# Fitting an antibody to ribonuclease P protein component 1

The target is ribonuclease P protein component 1 from the DPANN group, possibly a single domain of it: MKHKLSDVLKHEFVGREIEIISCTNPSLVGKKGVVVDETKNTFTIDEKGTFKKVLKSHIIFRTKFQGKVLEIDGKELVFRPEDRIKRR

The starting binder is an antibody Fv: VH: EVQLVESGGGLVQPGGSLRLSCAASGFTFRTYWMSWVRQAPGKGPEWVANILPLSRKKHYVDSVKGRFTISRDNAKNSLYLQMNSLRAEDTAVYYCARIDMDLFVFEYWGQGTLVTVSS VL: DIQMTQSPSSLSASVGDRVTVTCRASEFIYNNLNWYQQKPGKAPKVLIYAADNLLSGVPSRFSGSGSGTDFTLTISSLQPEDFATYYCQQFSPRSTTFGQGTKLEIK

Modelled complex:
């Protein structure tokens, strides 16, 4: 039985490469980096040695999970109304 | 070209201490979770500890909590395991391993360093 | 912690044989199950991730199946280089456990 998307959203994201595919700041679209730190509201990504802090709520990003490409709305990774629906 | 080279193993008496080192090369060390995994003679591997990229969090198997400390120096591309209050059951080959966070595997392992705890 | 129980603990087989090794988790782990091969004097080498996905370079005679708590590694036609010890592993970044191993010996 494979993971449900809701279970993936509860996983650790530090150590994953992400690609920002949508952002409220257009200059970040297309940026790729490895998440090196995570807070409630932010990721810090290492883009070729440059650290960039991004708000989760401002991005949609692409990442791999067990070899499969997923697109994730960063809002689903903060404590928001959607988090109440997924509350356990 | 990914290389992990462990060192610092040896013979030590129960209650003693030992510090293991792992030199990493061929990849961007600072962005990876790193682990120590040990294997007692004739037994399967046992995960010991891991450490996140910016040294923010560390996790340990229960049997070593309070006795072992994992650490890293990202400027030196080095991983460490400080082992205190050693016991006979800590006797094992200790491997440095890199975690693949996409695939959730230990993708690269060093050749290991032997720790023998014997009175 | 999640306990991983492999069976059999050892197995004798001939070149060309089809063999299966099983692994059972003490709790539901979805597909978070890896298989490793280890030869004497060497570190383990990962063969299969996420229950049924082969790593690049792993021969197609290896396959994995299962989900939840019960998993199987299959070698469809044994080769001389396949005689080794095989370990399953449940993987969680914050805690991971291996099975005890299955030693595959030449008959």
């Amino acid at each position: 039985m494979k993971h449900k998307l809701s279970d993936v959203l509860k996983h650790e994201f530090v150590g994953r490469e992400i690609e920002i595919i949508s952002c409220t700041n257009p200059s970040l679209v297309g940026k790729k980096g490895v998440v090196v730190d995570e807070t409630k509201n932010t990721f810090t990504i290492d883009e070729k040695g440059t650290f960039k802090k991004v708000l989760k709520s401002h991005i949609i990003f692409r990442t791999k999970f067990q070899g499969k490409v997923l697109e994730i709305d960063g809002k689903e990774l903060v404590f928001r109304p959607e988090d109440r629906i997924k509350r356990r | 070209e990914v290389q992990l080279v462990e060192s610092g193993g040896g013979l030590v008496q129960p209650g003693g201490s030992l510090r293991l080192s792992c030199a990493a090369s061929g990849f961007t060390f600072r962005t990876y979770w790193m682990s120590w995994v040990r294997q007692a003679p004739g037994k399967g591997p046992e995960w010991v500890a891991n450490i996140l990229p910016l040294s923010r969090k560390k996790h340990y198997v229960d049997s070593v909590k309070g006795r072992f400390t994992i650490s890293r120096d990202n400027a030196k591309n080095s991983l460490y395991l400080q082992m205190n209050s050693l016991r006979a059951e800590d006797t094992a080959v200790y491997y440095c391993a890199r975690i693949d966070m996409d695939l959730f595997v230990f993708e690269y392992w060093g050749q290991g360093t032997l720790v023998t705890v014997s009175s | 912690d999640i306990q991983m129980t492999q069976s059999p603990s050892s197995l004798s087989a001939s070149v060309g044989d089809r063999v299966t090794v099983t692994c059972r988790a003490s709790e539901f782990i979805y597909n978070n199950l890896n298989w490793y091969q280890q030869k004497p004097g060497k570190a383990p080498k990962v063969l299969i991730y996420a229950a049924d996905n082969l790593l690049s370079g792993v021969p197609s005679r290896f396959s994995g199946s299962g989900s939840g708590t019960d998993f199987t590694l299959t070698i469809s036609s044994l080769q001389p280089e396949d005689f080794a010890t095989y370990y399953c592993q449940q993987f969680s970044p914050r805690s991971t456990t291996f099975g005890q191993g299955t030693k595959l010996e030449i008959k």

The site includes strand residues Arg16, Val34, Val36, Asp46 and Lys64, and loop residues His3, Glu12, Val14 and Gln66. The heavy chain makes most of the starting contacts, while the light chain reaches the target's N-terminus, Glu12 and Gln66.

Binder residues carry H: for the heavy chain or L: for the light chain, and unprefixed residues belong to the target. Numbering runs sequentially along each chain, without an antibody scheme. Every structure and outcome here is computed, not measured. Each candidate is compared with the working design, the best so far.

## 1. H:L54N and L:N32Q

Are H:L54N and L:N32Q deleterious to predicted binding? No, together they are about neutral, and neither is kept.

In CDR-H2, H:Leu54 rests against Val36, whereas asparagine hydrogen-bonds to the Val36 backbone and to Asp37. In CDR-L1, L:Asn32 hydrogen-bonds to His3, but the longer glutamine only grazes His3 and His11. Gains and losses may cancel.

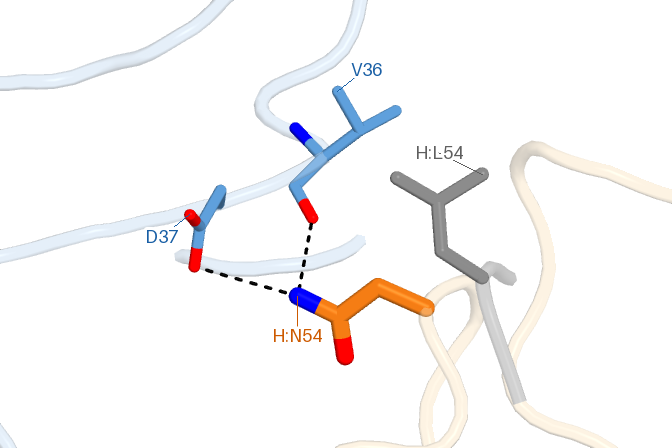
H:L54N beside Val36 and Asp37, with the old side chain gray, the new one orange and target residues blue. Each close-up shows one of several predicted models, with close polar atoms joined by dashes; the text follows the consensus of the predictions, so the two can differ.

## 2. H:T31R

Is the H:T31R variant predicted to bind worse than the working design? Yes, far worse.

H:Thr31 in CDR-H1 nestles against Val34, Val36 and Asp46. Arginine might seem a natural partner for the aspartate, but the variant has no reliable pose. A long, charged side chain probably fits poorly beside the valines.

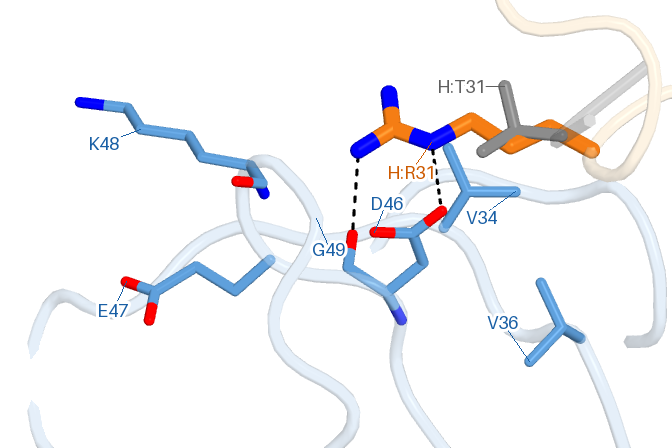
H:T31R near Val34, Val36 and Asp46.

## 3. H:R30F and L:Y30G

Is modelled binding impaired by H:R30F with L:Y30G? Yes, severely.

H:Arg30 in CDR-H1 forms a salt bridge with Asp46, and L:Tyr30 in CDR-L1 lies against His3. Phenylalanine cannot pair with a charge, and glycine has no side chain to pack. The complex becomes uncertain, and either loss could be responsible.

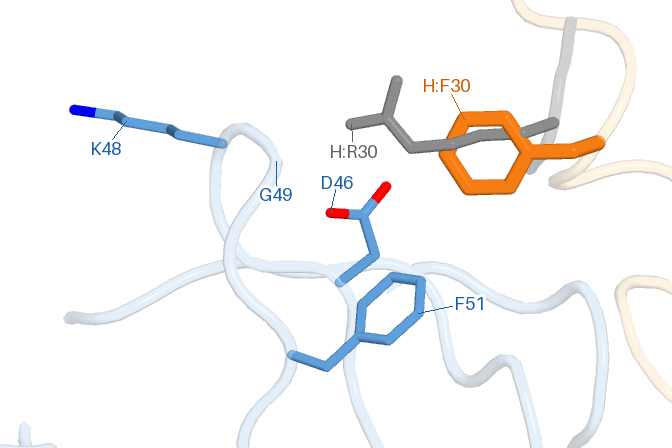
H:R30F near Asp46, Lys48 and Phe51.

## 4. H:W33R and H:L54F

Good or bad for predicted binding: H:W33R with H:L54F? Very bad.

H:Trp33 in CDR-H1 leans on Glu12 and hydrogen-bonds to the Val14 backbone. Arginine gives up that rigid ring, while phenylalanine adds bulk where H:Leu54 meets Val36. No dependable pose emerges, and the two effects cannot be separated.

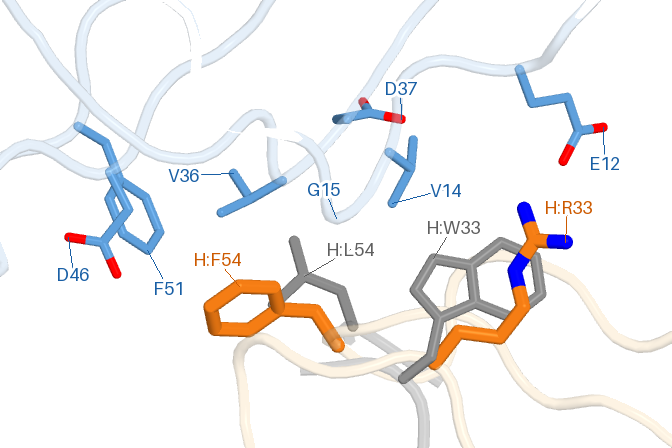
H:W33R and H:L54F with Glu12, Val14 and Val36.

## 5. H:D102V

How does H:D102V affect the computed favourability of binding? It drops sharply.

H:Asp102 in CDR-H3 sits against Lys64 and pairs backbone to backbone with Gln66. Its side chain also hydrogen-bonds to the backbone of Gln66 and Gly67. Valine's side chain cannot make such bonds, which may explain why the model no longer places the antibody with confidence.

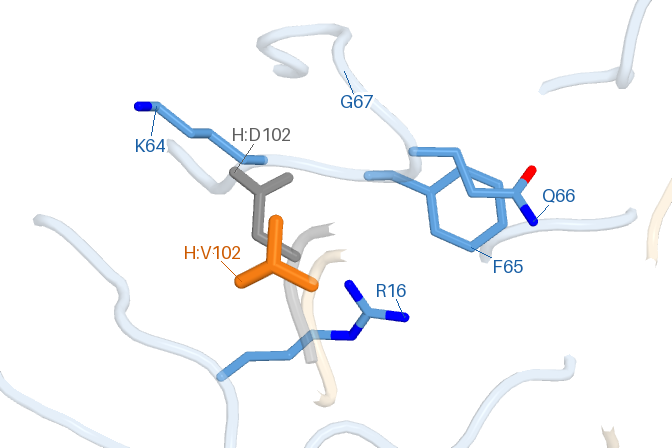
H:D102V beside Lys64, Gln66 and Gly67.

## 6. H:M101L

Is the H:M101L version expected to be the better binder? No, it is a much poorer one.

H:Met101 in CDR-H3 lies across Glu12 and Gly15, with its backbone hydrogen-bonded to Arg16. Leucine is similarly hydrophobic, yet yields no trustworthy pose. Its branched side chain may not fit where slender, flexible methionine does.

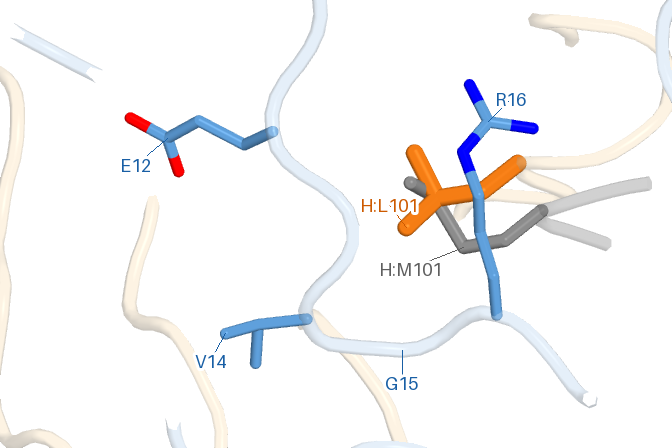
H:M101L near Glu12, Gly15 and Arg16.

## 7. H:T31F

Is H:T31F deleterious to predicted binding? Yes, strongly.

Phenylalanine could in principle suit Val34 and Val36, but threonine's contacts with them and Asp46 give way to an uncertain complex. As with arginine, the likely problem is a lack of room.

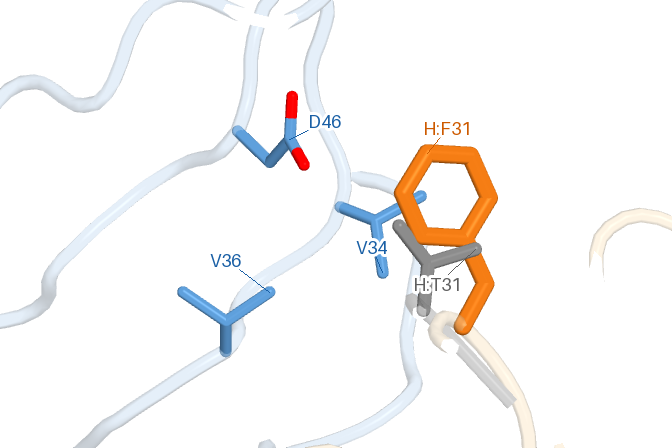
H:T31F near Val34, Val36 and Asp46.

## 8. H:T31S and L:Y30W

Is the variant with H:T31S and L:Y30W a worse binder in the model? Yes, by a wide margin.

Serine removes a methyl group beside the target's valines, and tryptophan enlarges the ring facing His3. No firm pose results. H:Thr31 may need its exact shape, though the light-chain substitution could equally be the cause.

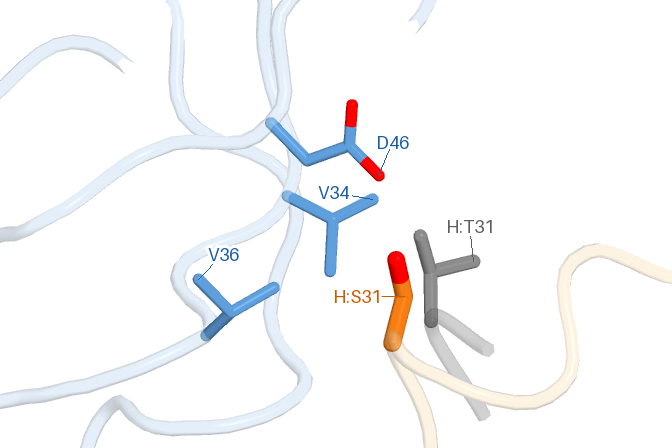
H:T31S near Val34, Val36 and Asp46.

## 9. H:R30F and H:L54R

Do H:R30F and H:L54R impair predicted binding? Yes, greatly.

The pair removes the arginine bridging to Asp46 and puts a charge where leucine touches Val36. The binding arrangement is left unresolved. Both candidates containing H:R30F fare badly, which suggests the salt bridge matters, but neither isolates it.

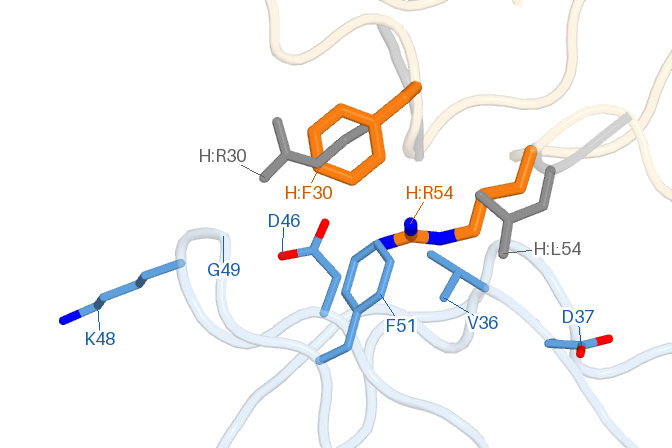
H:R30F and H:L54R laid onto the earlier design's pose, near Val36, Asp37 and Asp46.

## 10. H:D102W

Good or bad for computed binding: H:D102W? Decidedly bad.

Tryptophan brings a large ring to the spot where aspartate bonds with the backbone of Gln66 and Gly67, and the model finds no convincing pose. Alongside the valine result, this suggests a need for a compact polar group.

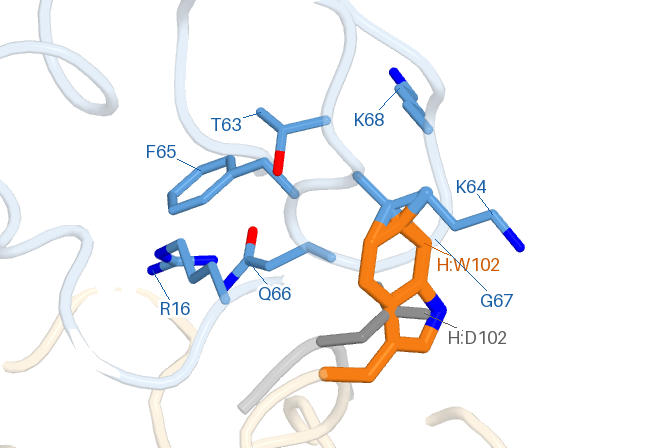
H:D102W near Lys64, Gln66 and Gly67.

## 11. H:D102N

What does H:D102N do to the predicted favourability of binding? It raises it, and this candidate becomes the working design.

Asparagine keeps aspartate's packing against Lys64 and its hydrogen bonds with Gln66 and Gly67, so the contacts alone do not explain the gain. A neutral amide may cost less to bury than a carboxylate, while retaining the size and polarity that valine and tryptophan change.

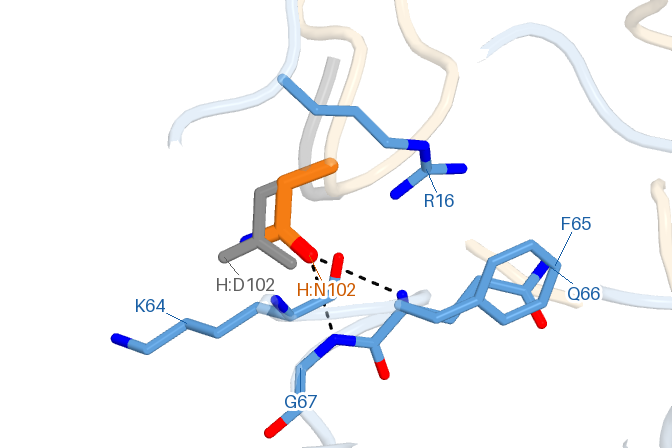
H:D102N beside Lys64, Gln66 and Gly67.

## 12. H:L54I and L:N31H

Do H:L54I and L:N31H make a better binder, by prediction? No, a poorer one.

H:Leu54 now touches Val36 and Asp37, and isoleucine adds Phe51. H:Trp33 also gains packing against Val14. In CDR-L1, however, L:Asn31's backbone hydrogen bond with Met1 becomes simple packing with histidine. L:Phe28 loses Met1, and both L:Tyr30 and L:Asn32 lose His3. A looser hold on the N-terminus plausibly outweighs the gains, though neither substitution is tested alone.

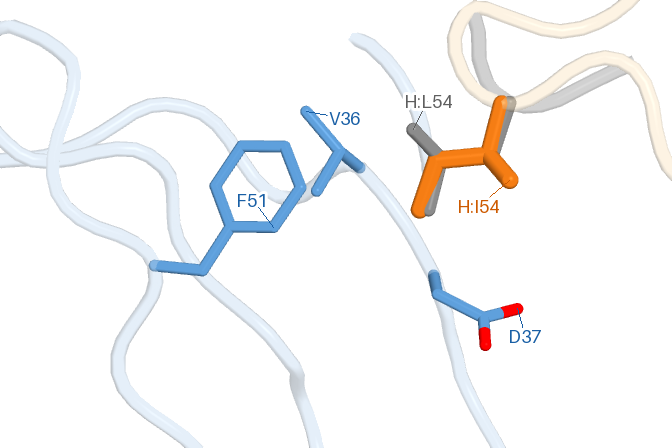
H:L54I beside Val36, Asp37 and Phe51.

## 13. H:F104E

Is H:F104E deleterious to modelled binding? No, it is advantageous, and it joins H:D102N in the working design.

H:Phe104 in CDR-H3 packs against Arg16, Phe65 and Gln66. Glutamate instead makes a salt bridge with Arg16 and a hydrogen bond to His11. L:Asn31 gains a hydrogen bond to Gln66, while H:Leu103 and L:Ser67 lose packing with Gln66 and Met1, respectively. Matching the arginine's charge appears to be worth more than covering it with a ring.

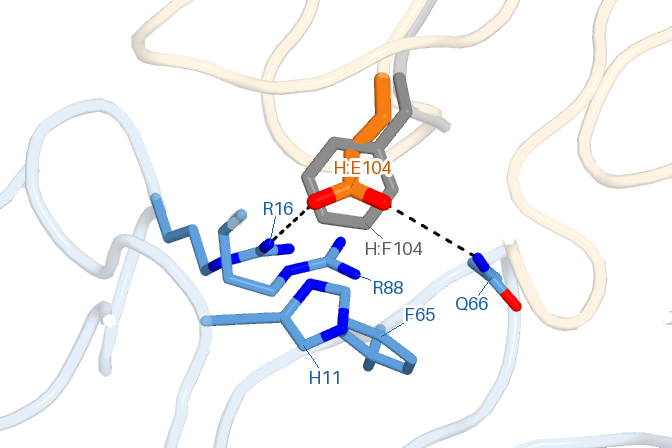
H:F104E with His11, Arg16, Phe65 and Gln66.

## 14. H:L52T and H:V105I

Is the variant with H:L52T and H:V105I predicted to bind worse than the working design? No, far better, and both substitutions are carried forward.

H:Leu52 in CDR-H2 packs against Val14, which threonine merely brushes. Position H:105 in CDR-H3 has no consistent target contact as either valine or isoleucine, and a salt bridge between H:Lys57 and Glu82 disappears. These contacts do not account for the gain. The loops may settle more favourably, but neither substitution can claim the credit alone.

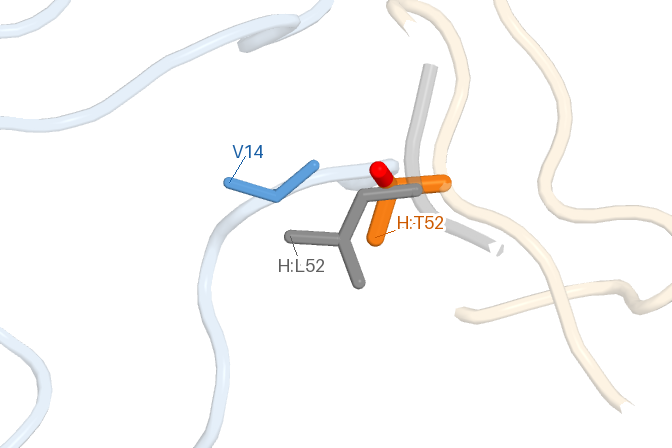
H:L52T beside Val14.

## 15. L:P93R

Is predicted binding impaired by L:P93R? Yes, heavily, so the working design stands.

L:Pro93 in CDR-L3 hardly reaches Glu12. Arginine packs against that residue and hydrogen-bonds to its backbone, but brings a positive charge close to Arg16. H:Trp33 and H:Met101 lose their packing on Glu12, and H:Glu104 loses a hydrogen bond to Gln66. Repulsion and disturbed neighbours probably outweigh the new contacts.

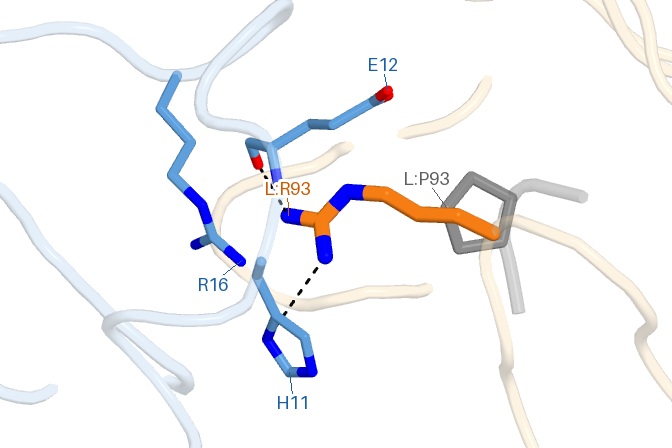
L:P93R near His11, Glu12 and Arg16.

## What this target wants

The best design is candidate 14, which carries H:L52T, H:D102N, H:F104E and H:V105I: VH: EVQLVESGGGLVQPGGSLRLSCAASGFTFRTYWMSWVRQAPGKGPEWVANITPLSRKKHYVDSVKGRFTISRDNAKNSLYLQMNSLRAEDTAVYYCARIDMNLEIFEYWGQGTLVTVSS VL: DIQMTQSPSSLSASVGDRVTVTCRASEFIYNNLNWYQQKPGKAPKVLIYAADNLLSGVPSRFSGSGSGTDFTLTISSLQPEDFATYYCQQFSPRSTTFGQGTKLEIK

It is predicted to bind far better than the starting antibody, and its interface is modelled with confidence.

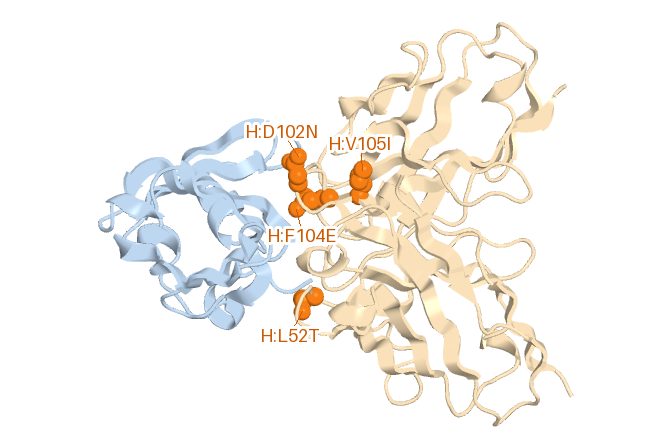
The whole final complex, with the target pale blue, the binder pale orange and side chains that differ from the start as orange spheres.

In CDR-H3, the predictions favor methionine at H:101 across Glu12 and Gly15, a small neutral amide at H:102 against the Gln66–Gly67 backbone, and an acid at H:104 to meet Arg16. They also favor threonine at H:52 together with isoleucine at H:105, for reasons that remain unclear.

Compact H:Thr31 suits the surface by Val34 and Asp46. H:Arg30, paired with Asp46, and H:Trp33, over Glu12 and Val14, look worth keeping, although neither is changed alone. H:Leu54 packs against Val36 and Phe51, but the neutral candidate with asparagine suggests some latitude there. The modelled interface also includes salt bridges from H:Arg56 to Asp37 and from L:Arg94 to Glu12, while L:Tyr30, L:Asn31 and L:Asn32 hold His3, with the asparagines also bonding to Gln66.

The predictions argue against bulk at H:31, leucine at H:101, hydrophobic side chains at H:102, and arginine at L:93, where its charge approaches Arg16.